Researcher: The target is a bacterial DUF4280 domain-containing protein: MALQVTMGATMQCSFGLAPSSLVVLPLGRVLAGTGAASVMDHLPMVNIPPFGMCNCLGNPQVAAATAAAQGVLTPMPCVPATSAPWLPGAPTVQIGGAPVLQDSSKLMCAWGGVIQIVAPAQATVMTP

The starting binder is a nanobody, numbered sequentially along its chain: EVQLVESGGGVVQPGGSLRLSCVASRISIRNHQMAWYRQTPGNQRDWLATINSGGMIFYADSVKGRFTVSRDNAKNTVYLQMNSLRPEDTALYYCRDNNTDYWGQGTLVTVSS

Every structure and binding outcome here is predicted, and none is measured.

Evaluate T50L/N52M/M56L, all in the binder's CDR2.

Modeller: T50 hydrogen-bonds to the backbone of target L17 and packs against that leucine, as does N52 with its own packing contact, while M56 rests on target P75. Predicted affinity decreases, and the mutant finds no reliable pose. Losing the T50 hydroxyl may matter, but the three mutations can't be separated.

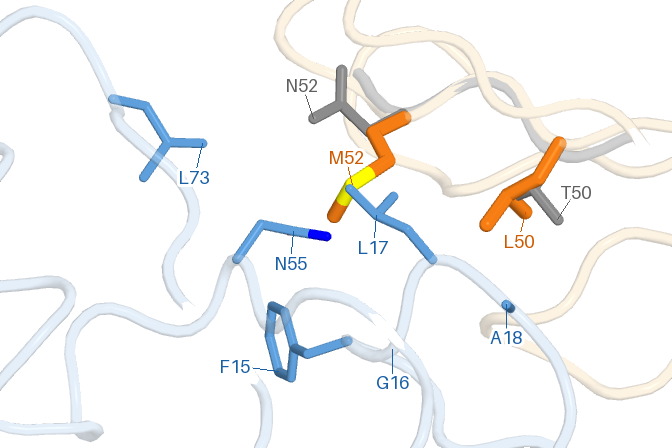
T50L and N52M overlaid on the earlier pose near target L17 and N55, with old side chains gray, new ones orange and target residues blue. Here and below, any dashes link polar atoms that lie close in one sampled model; the text goes by what most predictions agree on, which may be fewer bonds.

Researcher: Should N52Y be avoided? It replaces the small amide beside target L17.

Modeller: Yes, predicted binding drops, and the docking becomes uncertain. A tyrosine ring may be too large for that space.

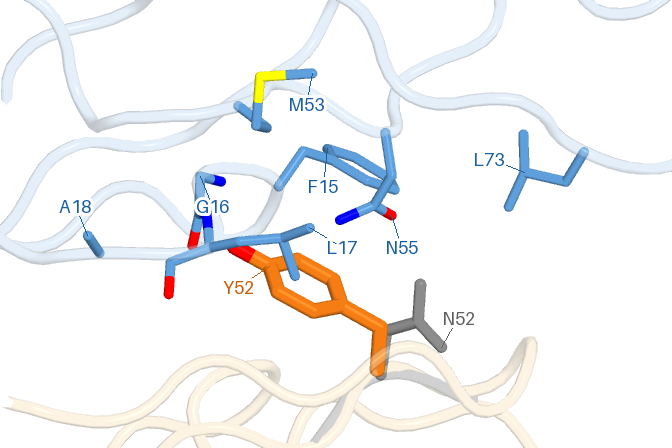
N52Y overlaid on the earlier pose, near target L17, M53 and N55.

Researcher: What is the expected outcome of T50I, at the residue bonded to the target's L17 backbone?

Modeller: Likely impaired relative to the running best, with no dependable pose. Isoleucine keeps threonine's branched shape but lacks its hydroxyl, which suggests that greasy contact can't replace the hydrogen bond.

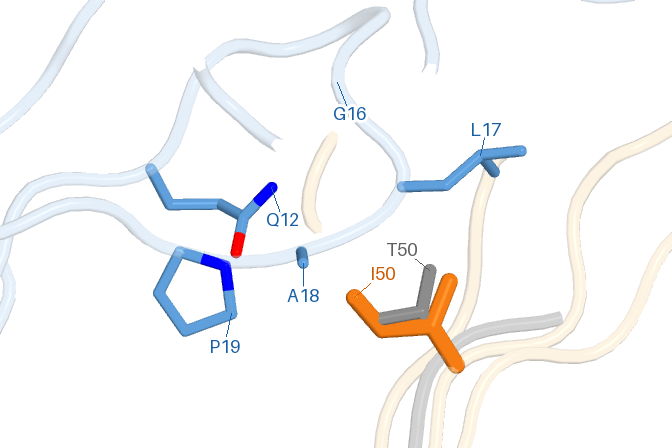
T50I overlaid on the earlier pose, near target G16, L17 and A18.

Researcher: In CDR3, N99 only grazes target S14. How does N99Y stack up against the running best?

Modeller: Behind it in predicted binding, and the model can't place the binder with confidence. Losing such a faint contact hardly explains that, though the ring might crowd the target loop.

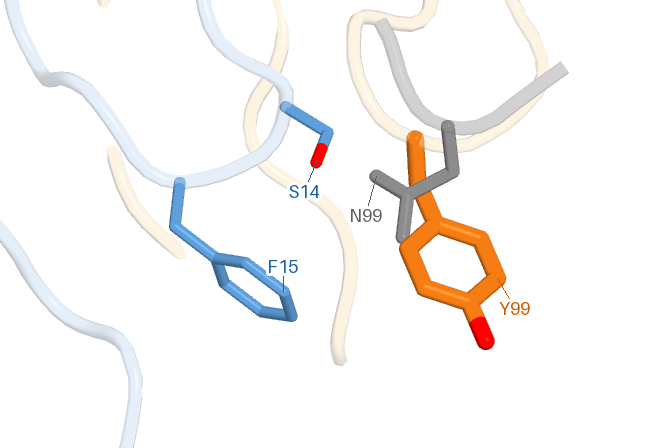
N99Y beside target S14 and F15.

Researcher: Evaluate F58Y, where the CDR2 phenylalanine lies against target L17 and M53.

Modeller: Predicted affinity increases, so this becomes the running best. Y58 keeps the L17 contact but not the one with M53. Its hydroxyl has no evident target partner, so the contacts leave the gain unexplained.

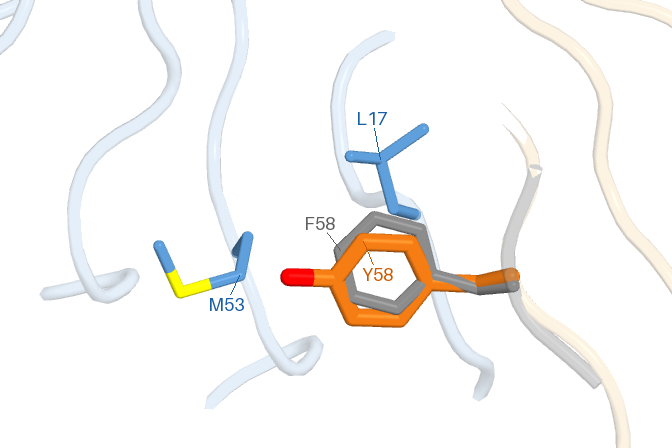
F58Y with target L17 and M53.

Researcher: Is Q33N/M56S/Y58F one to avoid?

Modeller: In the running best, Q33 of CDR1 hydrogen-bonds to target N55 and the backbone of C13, S14 and G16, and packs against F15. M56 touches target L17 and P75, and Y58 touches L17. Yes, modelled binding drops. The shorter N33 keeps only the S14 and N55 bonds, S56 just brushes P75, and F58 stays on L17. The thinner contacts could contribute, as could undoing the favorable tyrosine.

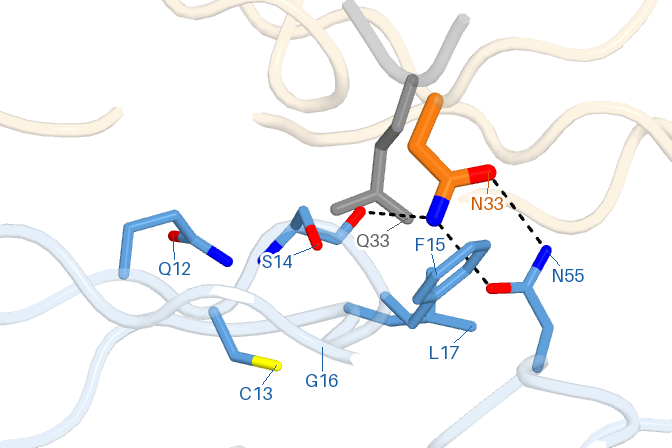
Q33N with target residues C13 to L17 and N55.

Researcher: Report the expected outcome of T50W, again at the hydroxyl that holds the target's L17 backbone.

Modeller: Likely severely impaired, with no credible docking. Like leucine and isoleucine, tryptophan can't reproduce the hydroxyl's bond, and its bulk probably adds crowding.

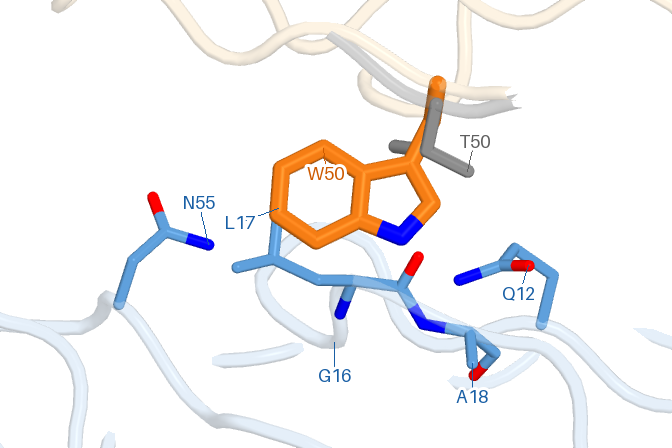
T50W overlaid on the earlier pose, near target G16, L17 and A18.

Researcher: How does N52F compare, putting phenylalanine where asparagine meets target L17?

Modeller: It is predicted to fall far behind the running best, without a settled pose. Both aromatics have now fared poorly here, suggesting limited room despite the hydrophobic neighbor.

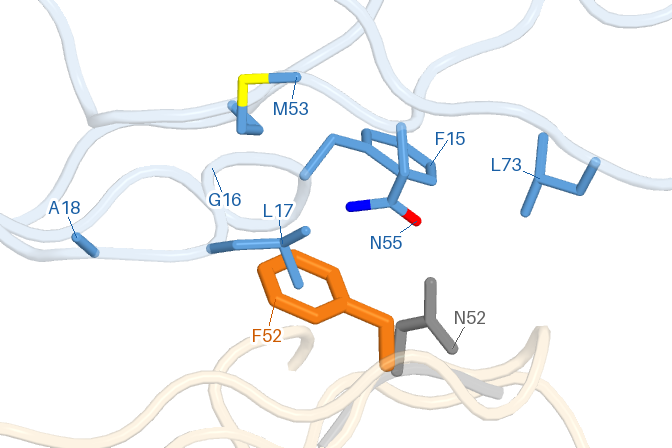
N52F overlaid on the earlier pose, near target L17, M53 and N55.

Researcher: Evaluate N52A/M56I/R96A.

Modeller: N52 packs against target L17, and M56 against L17 and P75. R96, in CDR3, hydrogen-bonds to target Q116 and lies on V118. Computed affinity decreases. A52 only skims L17 and N55, I56 keeps just P75, and A96 has no lasting target contact. Binder Q33 also loses its bond to the S14 backbone, while binder D101 gains a salt bridge to target K106. The losses seem to outweigh that bridge, though no one mutation can be blamed.

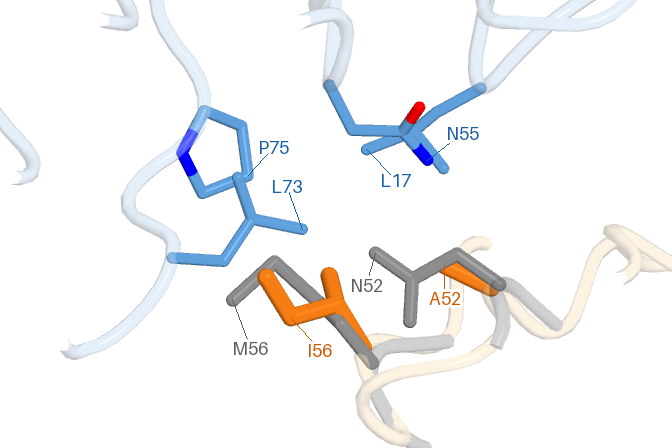
N52A and M56I with target L17, N55, L73 and P75.

Researcher: D101, also in CDR3, packs against target Q116. Should D101G be avoided?

Modeller: No, it boosts predicted binding, and the running best now carries F58Y/D101G. Glycine hardly touches Q116, but binder N52 gains a hydrogen bond to target N55. Removing a charge that is costly to bury, or loosening the loop, may let the binder seat better.

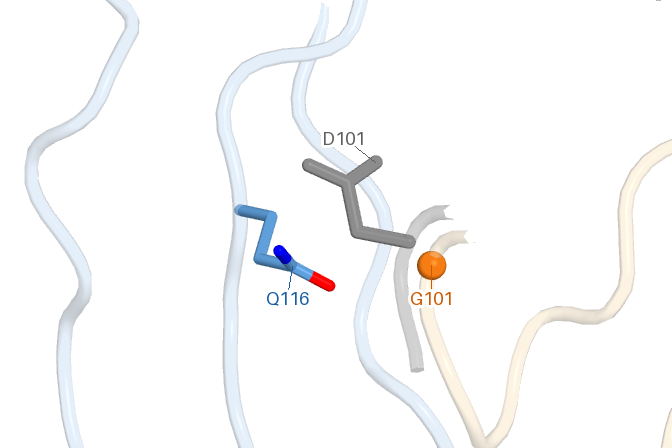
D101G beside target Q116.

Researcher: With N52 now touching and hydrogen-bonding to target N55, what is expected of N52D?

Modeller: Binding is likely much weaker than for the running best, and no trustworthy pose emerges. Aspartate is about the same size but trades a hydrogen-bond donor for a negative charge, which these particular surroundings may not accommodate.

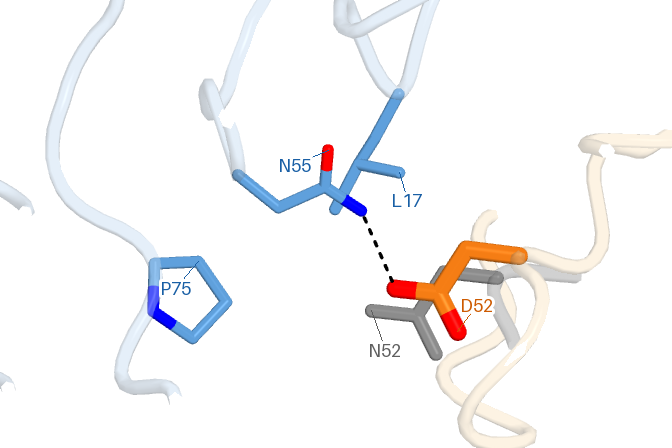
N52D with target L17, N55 and P75.

Researcher: How does G101E stack up, given that the glycine scarcely reaches target Q116?

Modeller: Behind the running best, by prediction, although E101 forms a salt bridge with target K106 and packs against Q116. Glycine has outdone both acids, so the bridge may not repay the cost of shedding water and restricting the loop.

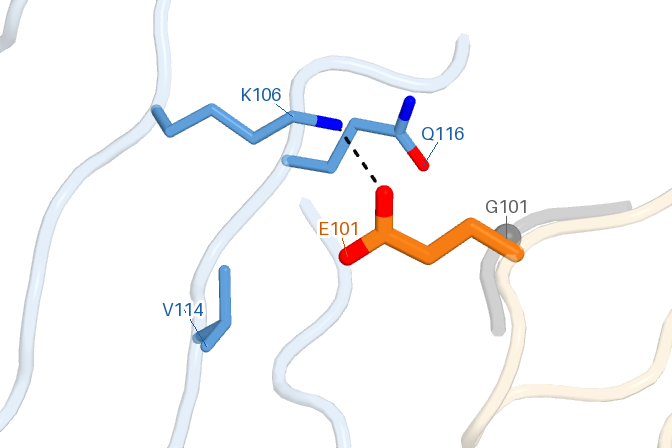
G101E with target K106, V114 and Q116.

Researcher: Evaluate R96Y, at the arginine that bonds to target Q116 and leans on V118.

Modeller: Predicted affinity decreases sharply, and the binding mode is left unresolved. Arginine offers a flexible stem for packing and a polar tip for bonding. A rigid ring probably can't do both here, and the earlier alanine did neither.

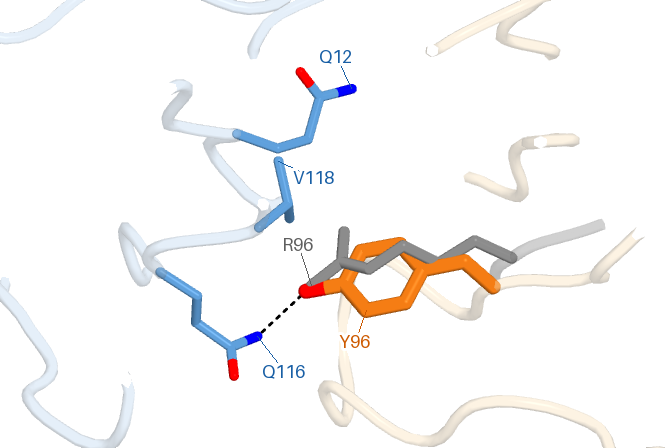
R96Y with target Q12, Q116 and V118.

Researcher: Should Q33N/N52D/T100I be avoided?

Modeller: At this stage Q33 hydrogen-bonds to target N55 and the G16 backbone, and packs against L17. N52 touches and bonds to N55, while T100 in CDR3 has no stable target contact. No, predicted binding improves greatly, and all three mutations join the running best. N33 bonds to N55 and the S14 backbone, D52 packs against L17, and I100 still makes no steady contact.

N52D alone was strongly unfavorable on the same background, so its effect depends on its partners. Perhaps shortening residue 33 lets the aspartate settle, but an indirect role for I100 is also possible. The contacts don't explain so large a gain.

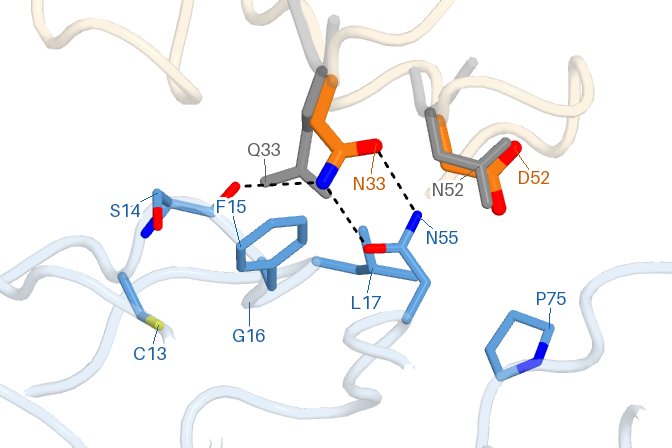
Q33N and N52D with target S14, G16, L17 and N55.

Researcher: Report the expected outcome of S53D, where the CDR2 serine lightly touches target N55 and L73.

Modeller: Likely impaired relative to the running best. D53 makes the same faint contacts, so they offer no explanation. A second negative charge beside binder D52, with no positive partner evident, may be unfavorable.

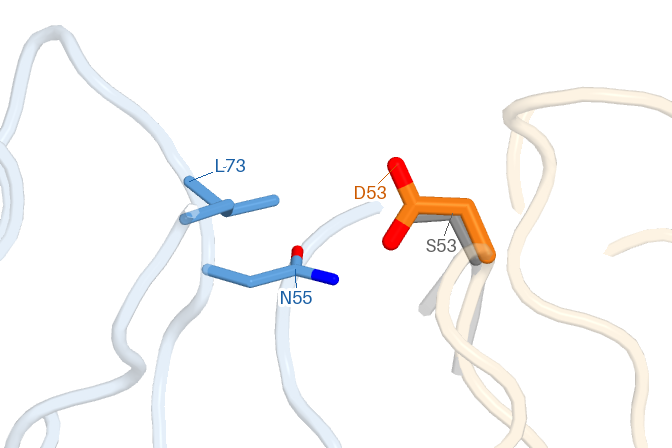
S53D with target N55 and L73.

Researcher: How does N98L/N99D/G101P stack up?

Modeller: All three sit in CDR3. N98 packs against target Q12, N99 grazes S14 and F15, and G101 brushes Q116. The mutant is predicted to trail the running best by a wide margin, with no convincing pose. Proline could distort the loop, leucine may suit the polar Q12 poorly, and aspartate adds a charge, but their effects aren't isolated.

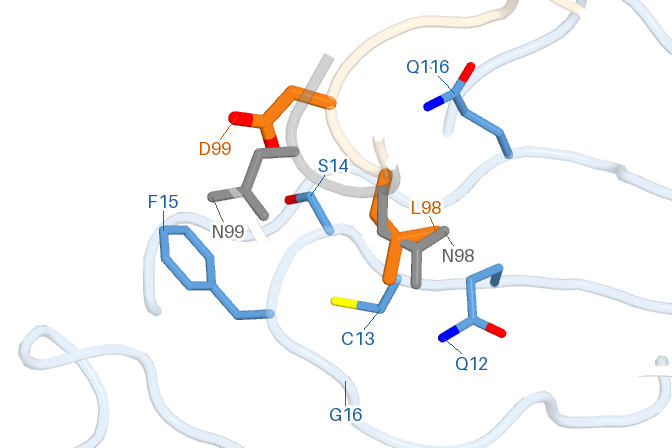
N98L and N99D with target Q12, S14, F15 and Q116.

Researcher: Which design is best overall?

Modeller: The one carrying Q33N/N52D/F58Y/T100I/D101G. It is predicted to bind far better than the start, although confidence in its interface is only moderate.

Its sequence is: EVQLVESGGGVVQPGGSLRLSCVASRISIRNHNMAWYRQTPGNQRDWLATIDSGGMIYYADSVKGRFTVSRDNAKNTVYLQMNSLRPEDTALYYCRDNNIGYWGQGTLVTVSS

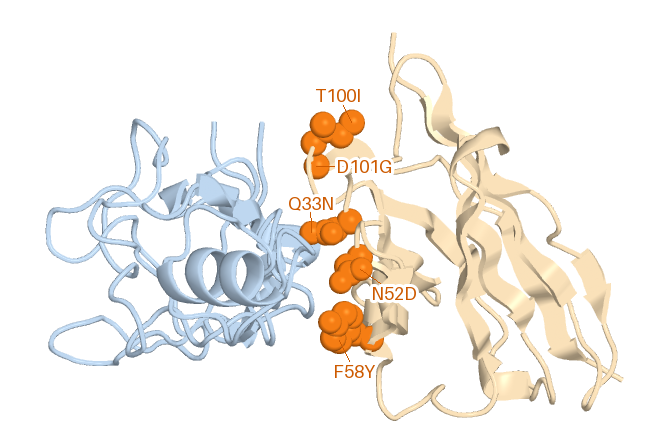
The whole final complex, with the target pale blue, the binder pale orange and side chains that differ from the start as orange spheres.

Researcher: What does this target want from a binder?

Modeller: The predictions favor small polar side chains along the target loop from S14 to L17, whose backbone offers hydrogen bonds. Binder T50 bonds to the L17 backbone, and N33 to the S14 backbone and N55. D52 and Y58 pack against L17, with tyrosine preferred to phenylalanine at 58. D52 is favored only in the company of N33 and I100, so those three are best kept together.

On the target's strands, the models favor a long hydrogen-bond donor, binder R96, reaching Q116 and lying on V118. Binder N98 meets target Q12, and glycine suits binder position 101.

The framework also carries the modelled interface, although it was never varied. Its aromatics Y37 and W103 cover target V118, Y37 bonds to Q12, and W47 rests on A18 and P19. Binder Q44 packs against A119 and A121 and bonds to the A121 backbone.

In the binder, the predictions argue against hydrophobic replacements for T50, aromatic rings at 52, 96 or 99, aspartate at 53, and an acid at 101, even one that reaches target K106.